# Engineering an Antibody Fv Against an ArsR-Type Helix-Turn-Helix Protein

The target was an ArsR-type helix-turn-helix domain-containing protein from Halobacteriales, an order of salt-loving archaea. The site considered here comprised several helical segments and a short loop.

Target sequence: MSRKPVMSNDQSRPEERPIDDASELVRKNGLAQLFANRVRARIFAALFYAEKPLTTEELAAATNTTQTVVYEALDQLTEFRLLERVEDGELGNERYRFREDDELVEAIRTVAERATERYYD

Starting Fv: VH: EVQLVESGGGLVQPGGSLRLSCAASGFTLPLYYMHWVRQAPGKGLEWVGWILDLVNLKNYADSVKGRFTISADTSKNTAYLQMNSLRAEDTAVYYCARNGEPPIKRRSDSSRLAYWGQGTLVTVSS VL: DIQMTQSPSSLSASVGDRVTITCRASQDISSYLAWYQQKPGKAPKLLIYSASTLQSGVPSRFSGSGSGTDFTLTISSLQPEDFATYYCQQDAGNPYTFGQGTKVEIK

Computed backbone of the complex, before any changes:
Amino acid sequence: MSRKPVMSNDQSRPEERPIDDASELVRKNGLAQLFANRVRARIFAALFYAEKPLTTEELAAATNTTQTVVYEALDQLTEFRLLERVEDGELGNERYRFREDDELVEAIRTVAERATERYYD
Amino acid sequence: EVQLVESGGGLVQPGGSLRLSCAASGFTLPLYYMHWVRQAPGKGLEWVGWILDLVNLKNYADSVKGRFTISADTSKNTAYLQMNSLRAEDTAVYYCARNGEPPIKRRSDSSRLAYWGQGTLVTVSS
Amino acid sequence: DIQMTQSPSSLSASVGDRVTITCRASQDISSYLAWYQQKPGKAPKLLIYSASTLQSGVPSRFSGSGSGTDFTLTISSLQPEDFATYYCQQDAGNPYTFGQGTKVEIK
Repeated sequence: MSRKPVMSNDQSRPEERPIDDASELVRKNGLAQLFANRVRARIFAALFYAEKPLTTEELAAATNTTQTVVYEALDQLTEFRLLERVEDGELGNERYRFREDDELVEAIRTVAERATERYYD
Repeated sequence: EVQLVESGGGLVQPGGSLRLSCAASGFTLPLYYMHWVRQAPGKGLEWVGWILDLVNLKNYADSVKGRFTISADTSKNTAYLQMNSLRAEDTAVYYCARNGEPPIKRRSDSSRLAYWGQGTLVTVSS
Repeated sequence: DIQMTQSPSSLSASVGDRVTITCRASQDISSYLAWYQQKPGKAPKLLIYSASTLQSGVPSRFSGSGSGTDFTLTISSLQPEDFATYYCQQDAGNPYTFGQGTKVEIK
């Protein structure tokens, strides 16, 4: 099992944790985690529309944020196994693209297509 | 029907600046690759750059990097080419062009230039 | 950058002639090649994309062939409206470079 149980930083927490904590509900829900913030949404859009794999610098430009924020978002997405790293030959630059033929990637593509159609209709 | 209309060309001194517009109709501009292509008098076609405004991606020919900026205004359905530090060799007819299919499709043809404007002339001379 | 070299740079032909224009890429571009026609004072017009696919509305006398580095545009029976300059363009990667053009003139 590649996914750990959703763990807090410290297993010493009391047994009676508040269940109505909105942050905990997001941690438990895969859909909420996948779309947790605008940076992730912009990364998905950039990678679906880009003609080539993108570096973290290019993703930062596309998302109007910093490489640090992009790197953190990419790291948090690793449990969904949507992305693959592609090295850029002699320079060794890491580039990212969606995995091909992945069912979750195709589902997200369908969401992106339908959302774009409705927004611009 | 798809239409592209360039404007803003004219005579400008070396070192000057000029902004070209490409007004689009019949399609939603941010969803497509919008290209600028130029042609010096009596010469061939030279690709200048493109924008995919939906995701804020741009690319430029080396000859114009740092001097030219491509942008778009969604509310006006218009793309722009801001040209700074103009040189005599920038004298050309400037065309805007759109790719054939929206990049949202599984098969993207970002550089297949199916639709072109009529062009606008930029002359850089003292 | 991928350089595109066209041959010949110009040619003279008569109505009804078969005309062949070649384009060579400096590296393998698979089938990512387009052909454009341009008449004086007009914008270019896309004729062929993906090396051999005819753009909608383009007459069937135009055809394209090739893959890798060597490509050909053929006009099977030249018509009066075909006297123009023809450009190839690679669309395999940035920058999207054009060939230098081939002018087809009336003999």

Each chain is numbered sequentially, without an antibody numbering scheme. All structures and effects were computed, by comparing predicted interfaces, and none was measured. Each step mutated the baseline, the best design up to that point.

1. Heavy Pro30Leu and Leu54Asn altered CDR-H1 and CDR-H2. The starting Fv had no reliable placement on the target, so neither residue had assignable contacts. The variant underperformed in silico. It too lacked a dependable pose, leaving no structural explanation, and was discarded.

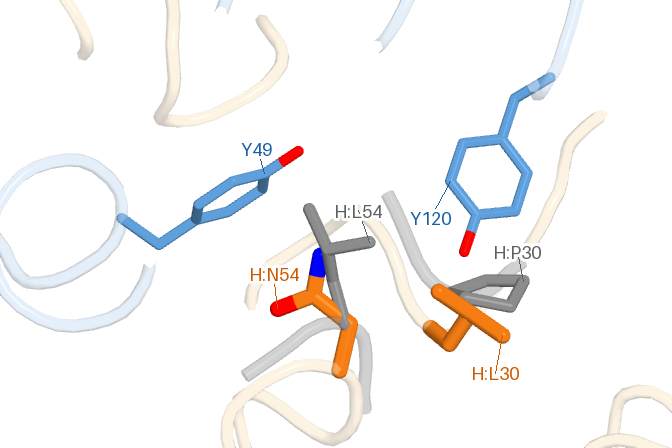
Heavy Leu54Asn and Pro30Leu with target Tyr49 and Tyr120, showing old side chains in gray, new ones in orange and target residues in blue. Dashes in these pictures mark polar contacts in a single prediction; the text counts only contacts that most of the models share.

2. Heavy Leu52Ile and Leu57Ala changed two CDR-H2 leucines whose partners were likewise unknown. The pair was predicted to be harmful. The placement remained too uncertain to suggest why, and the starting Fv stayed the baseline.

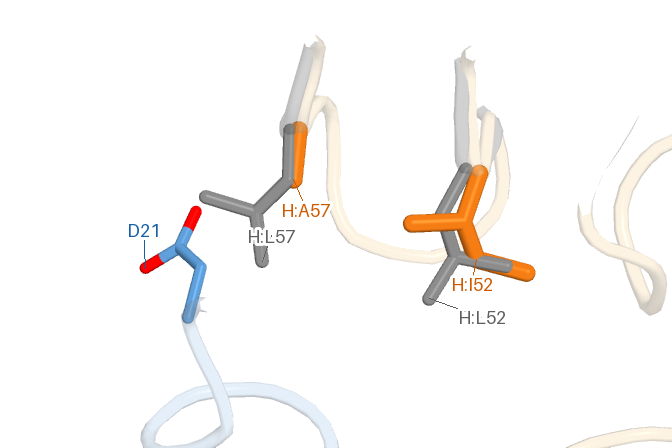
Heavy Leu57Ala and Leu52Ile with target Asp21, the old binder superimposed on the new pose.

3. Heavy Ser110Thr in CDR-H3 was paired with light Tyr96Arg in CDR-L3, again at positions without defined contacts. By the model, this variant was far more likely to bind. A pose emerged in which light Arg96 formed a salt bridge with target Glu51, while heavy Thr110 only grazed that glutamate. The new charge pair plausibly anchored the Fv despite the nearby positive charge of target Lys52, although the mutations were not tested separately. Both entered the baseline.

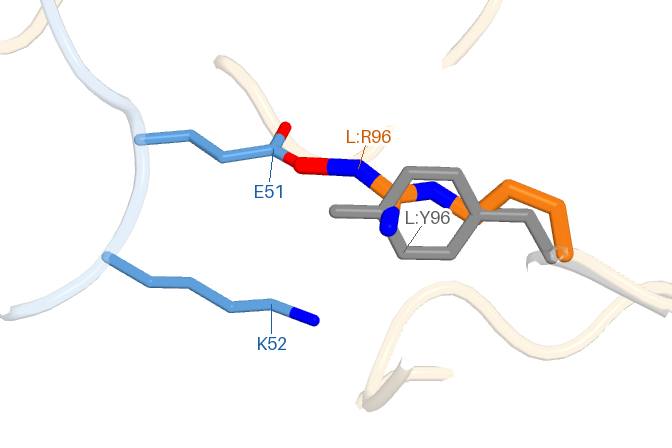
Light Tyr96Arg with target Glu51 and Lys52, the old binder superimposed on the new pose.

4. Heavy Asp109Ser replaced a CDR-H3 residue with no consistent contact, and light Gly93Thr a CDR-L3 residue that brushed target Lys52. Together they were predicted to be harmless, but brought no gain. Heavy Ser109 lightly touched target Glu51, light Thr93 had no lasting partner, and heavy Pro102 left target Tyr49. Both mutated positions appeared peripheral, and the baseline was kept.

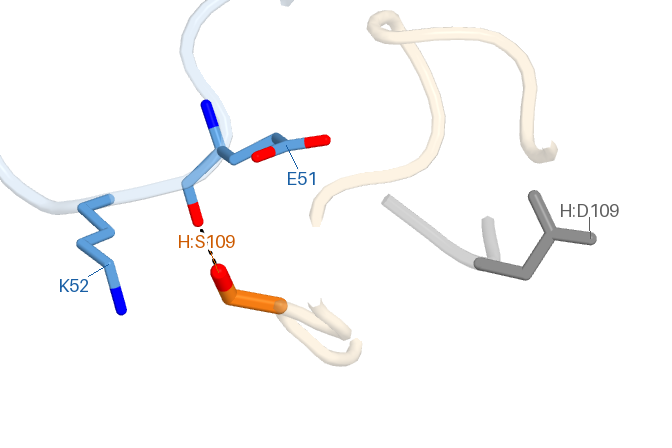
Heavy Asp109Ser with target Glu51 and Lys52, the old binder superimposed on the new pose.

5. Heavy Met34Ile in CDR-H1 and light Pro95Leu in CDR-L3 changed residues that did not steadily engage the target. The variant underperformed badly in silico and was dropped. Neither new residue engaged it either, yet heavy Pro30, Pro102 and Pro103 lost their packing against target Tyr120, Tyr49 and Ala50, respectively. Heavy Val55 and Asn56 gained contacts, suggesting an indirect rearrangement of the loops that cost more than it returned.

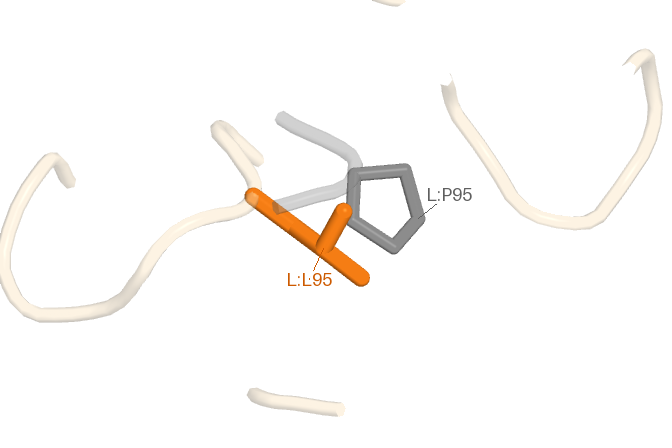
Light Pro95Leu, with no target residue near enough to draw.

6. This step combined heavy Leu54Phe, Ile104Leu and Lys105Leu with light Ala92Tyr. Heavy Leu54 had rested against target Tyr49 and Tyr120. In CDR-H3, Ile104 had packed against target Phe48, Tyr49, Ala112 and Glu113, its backbone hydrogen-bonded to target Phe48 and Arg109, while heavy Lys105 formed a salt bridge with target Glu113. The light Ala92 backbone had hydrogen-bonded to target Lys52. The set was predicted to be very harmful and was rejected. No credible pose survived, perhaps because a charge pair was removed while two hydrophobic contacts were reshaped.

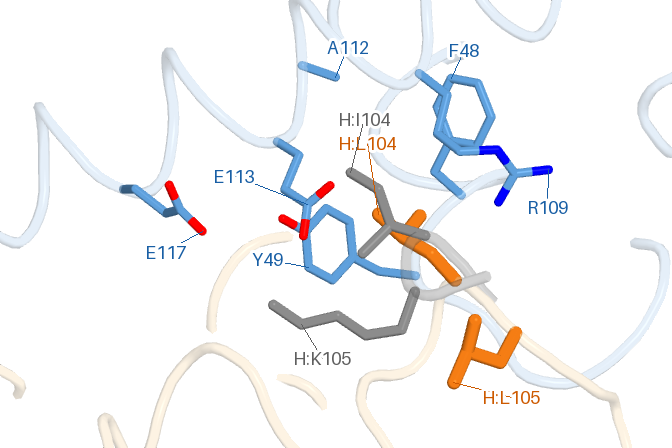
Heavy Ile104Leu and Lys105Leu with target Phe48, Tyr49, Arg109, Ala112, Glu113 and Glu117, the variant superimposed on the baseline pose.

7. Light Ala92Tyr and Arg96Tyr changed the residues that supplied a backbone hydrogen bond to target Lys52 and the salt bridge to target Glu51. The model rated the variant far less likely to bind and could no longer place it reliably. Tyrosine cannot replace arginine's charge, a likely cause, though added bulk at light position 92 may have contributed. The baseline stood.

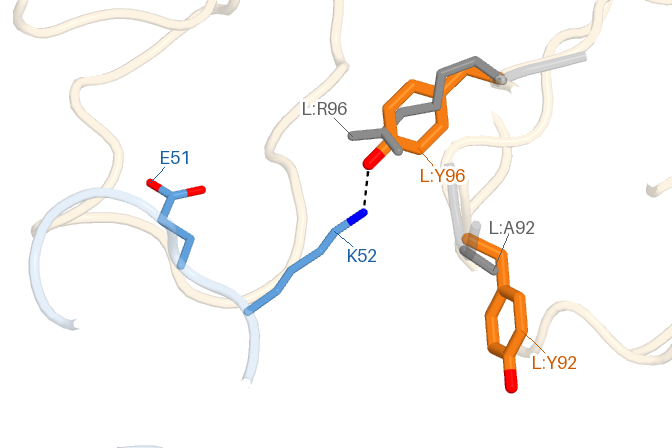
Light Arg96Tyr and Ala92Tyr with target Glu51 and Lys52.

8. Heavy Leu52Met replaced a leucine lying against target Tyr49, and light Ala92Trp revisited the alanine bonded to target Lys52. This pair underperformed in silico and was set aside. Heavy Met52 still met the tyrosine, whereas light Trp92 only skimmed the lysine. Either methionine's flexibility or tryptophan's size could have been responsible.

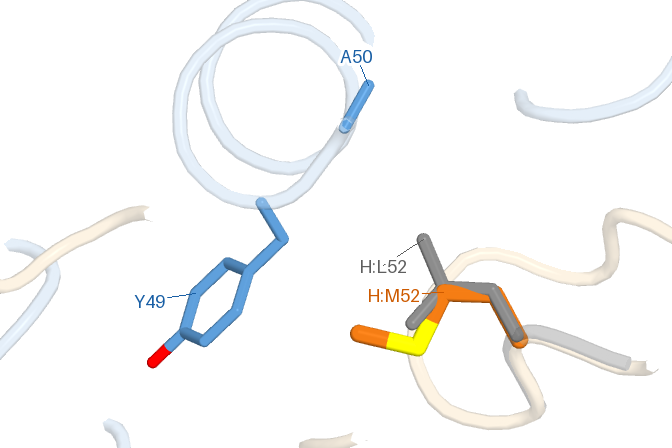
Heavy Leu52Met with target Tyr49 and Ala50.

9. Heavy Thr28Ser and Leu31Pro both lay in CDR-H1, where the threonine had touched target Tyr120 and the leucine had spanned target Tyr49, Thr116 and Tyr120. Binding became less likely, by the model, and neither was kept. Heavy Ser28 preserved its contact and heavy Ile104 gained packing against target Arg109, but heavy Pro31 reached only target Tyr49. Proline was probably too compact to cover the same surface.

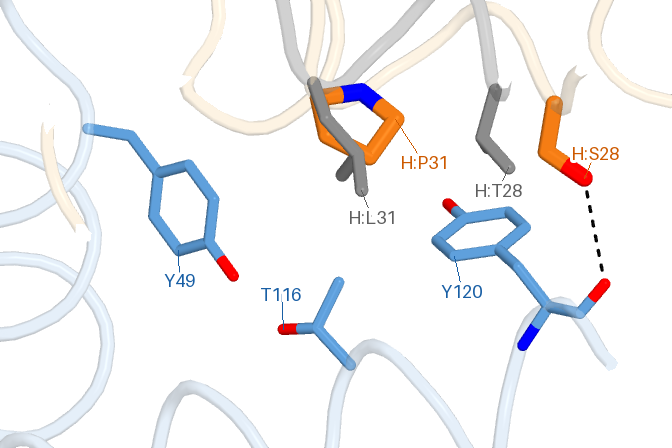
Heavy Leu31Pro and Thr28Ser with target Tyr49, Thr116 and Tyr120.

10. Heavy Tyr33Asn and Leu57Tyr came next. The CDR-H1 tyrosine had lain across target Ala50 and Glu51, hydrogen-bonding to the latter's backbone, while the leucine nestled against target Leu54, Glu58 and Ala62. The predicted effect was severely harmful, so the baseline remained. The pose became uncertain, possibly because asparagine was too short to replace the ring or because tyrosine crowded the leucine's site.

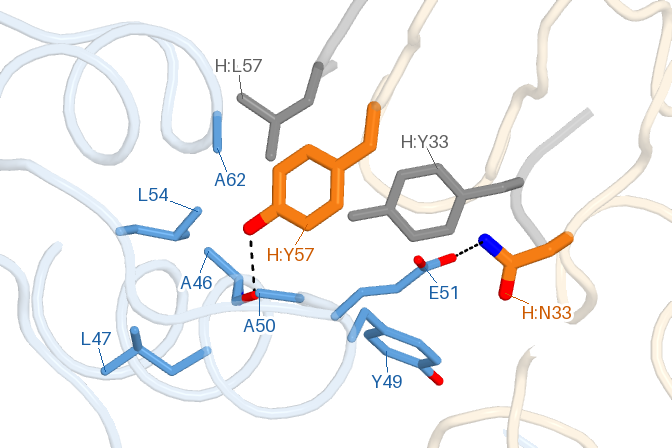
Heavy Leu57Tyr and Tyr33Asn with target Ala46, Leu47, Tyr49, Ala50, Glu51, Leu54 and Ala62.

11. Heavy Asn99Ser in CDR-H3 and light Arg96Tyr altered two partners of target Glu51, one providing a hydrogen bond and the other a salt bridge. The variant greatly underperformed in silico, had no trustworthy pose and was discarded. The parallel with step 7 strengthened the case for light Arg96, although each reversal included a second mutation.

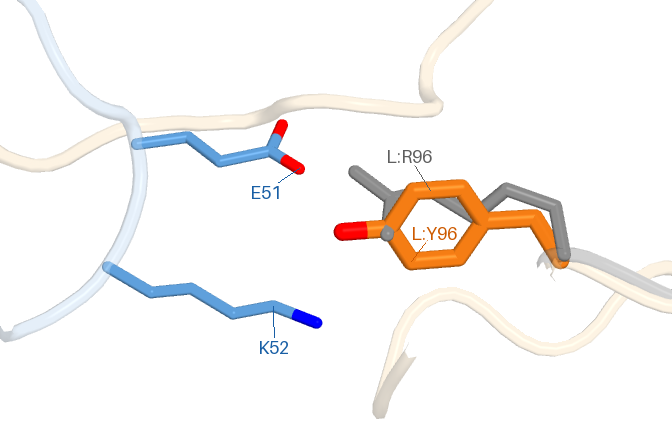
Light Arg96Tyr with target Glu51 and Lys52, the variant superimposed on the baseline pose.

12. Heavy Leu31Ala and Pro102His changed CDR-H1 and CDR-H3 residues that both pressed against target Tyr49, with the leucine also reaching target Thr116 and Tyr120. By the model, the result was much less likely to bind, and it was not retained. Its placement was unresolved. Shortening the leucine may have removed useful packing, as in step 9, while histidine may have disturbed a loop shaped by proline.

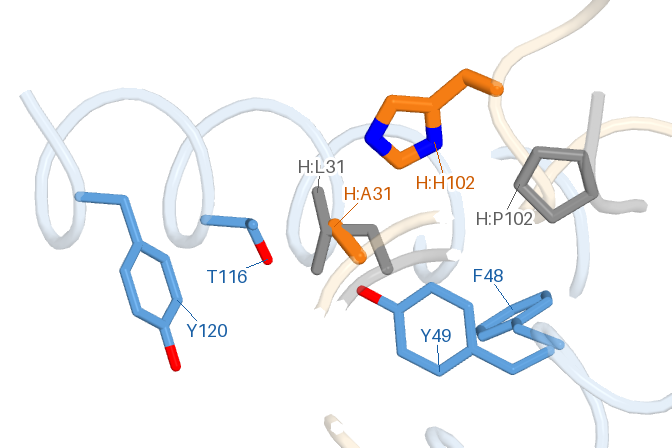
Heavy Leu31Ala and Pro102His with target Phe48, Tyr49, Thr116 and Tyr120.

13. Heavy Asp109Ser accompanied light Ala92His, Gly93Thr and Pro95Leu. Only the alanine and glycine had met the target, both at Lys52, through a backbone hydrogen bond and a glancing contact, respectively. The variant outperformed the baseline in silico, and all four mutations were carried forward. Light His92 and Thr93 merely brushed that lysine, and the other two had no stable contact. Hydrogen bonds appeared elsewhere, however: heavy Asn56 to the target Ala61 backbone, heavy Ser111 to target Glu51, and light Asn94 to target Glu58. The benefit therefore seemed indirect, perhaps through loop positioning. Light Pro95Leu, also present in step 5, was evidently tolerable in this combination.

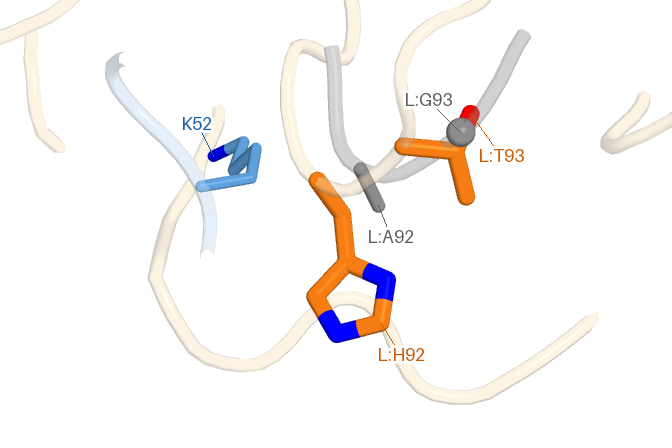
Light Ala92His and Gly93Thr with target Lys52.

14. Heavy Asn56Gly, Asn99Ser and Ile104Leu were joined by light Asp91Asn in CDR-L3. The two heavy asparagines had hydrogen-bonded to target Ala61 and Glu51, and the light Asp91 backbone to target Lys52. Heavy Ile104 had sat among target Phe48, Tyr49, Ala112 and Glu113. The combination was predicted to be strongly harmful and was rejected. Light Asn91 kept its bond, but those of both heavy asparagines vanished, and heavy Leu104 lost target Phe48 and Ala112. Heavy Leu31 and Pro102 also left target Tyr49, although heavy Val55 reached it. Lost hydrogen bonds and leucine's different branching may both have mattered.

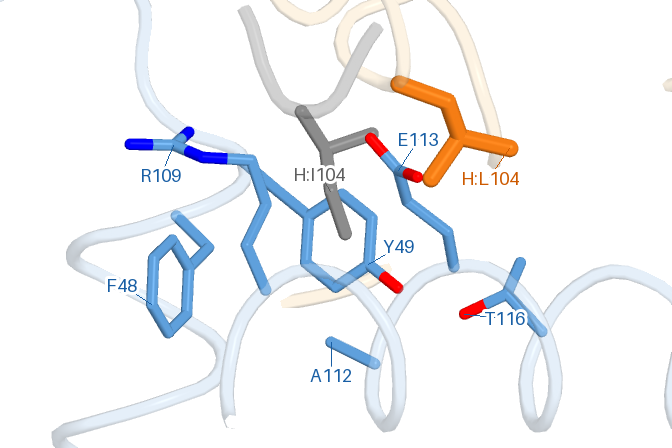
Heavy Ile104Leu with target Phe48, Tyr49, Arg109, Ala112, Glu113 and Thr116.

15. Heavy Ile104Pro and Ser111Asp replaced that same isoleucine, whose backbone bonded to the backbone of target Phe48, and the CDR-H3 serine bonded to target Glu51. In silico, the variant underperformed by a wide margin. Heavy Pro104 touched only target Phe48 and Tyr49, without the backbone bond, and heavy Asp111 made no persistent contact. Heavy Leu31 and Pro102 again left target Tyr49. Proline's lack of an amide hydrogen and repulsion between aspartate and glutamate were plausible causes. Neither mutation was kept.

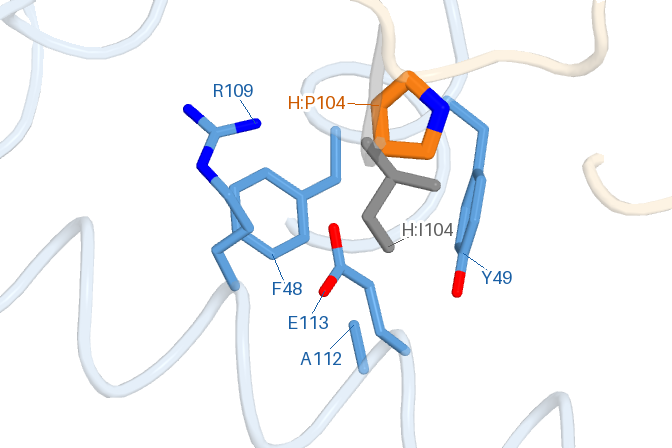
Heavy Ile104Pro with target Phe48, Tyr49, Arg109, Ala112 and Glu113.

The best design came from step 13 and carried heavy Asp109Ser and Ser110Thr with light Ala92His, Gly93Thr, Pro95Leu and Tyr96Arg. It far outperformed the starting Fv in silico, although its interface was predicted with only moderate confidence.

Final Fv: VH: EVQLVESGGGLVQPGGSLRLSCAASGFTLPLYYMHWVRQAPGKGLEWVGWILDLVNLKNYADSVKGRFTISADTSKNTAYLQMNSLRAEDTAVYYCARNGEPPIKRRSSTSRLAYWGQGTLVTVSS VL: DIQMTQSPSSLSASVGDRVTITCRASQDISSYLAWYQQKPGKAPKLLIYSASTLQSGVPSRFSGSGSGTDFTLTISSLQPEDFATYYCQQDHTNLRTFGQGTKVEIK

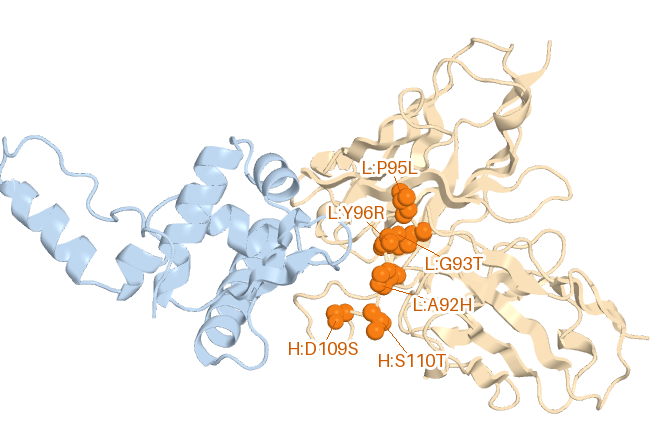
The final complex, with the target in pale blue, the binder in pale orange and side chains that differ from the start as orange spheres.

The predictions favored a binder that surrounded target Glu51 with complementary groups: a positive arginine at light 96, neutral hydrogen-bond donors at heavy 99 and 111, and a tyrosine at heavy 33 reaching its backbone. They also favored hydrophobic cover for target Tyr49 and Tyr120, supplied collectively by heavy Leu31, Leu52, Leu54, Pro102 and Pro103. Heavy Ile104 added branched packing and a backbone bond at target Phe48, heavy Leu57 met target Leu54, and heavy Lys105 paired with target Glu113 and Glu117.

The predictions disfavored variants that removed those positive charges, shortened heavy Leu31 or Tyr33, replaced heavy Ile104 even with leucine, made heavy 111 acidic, or put tyrosine or tryptophan at light 92. Because every step changed several residues, each of these preferences remained an inference from combinations.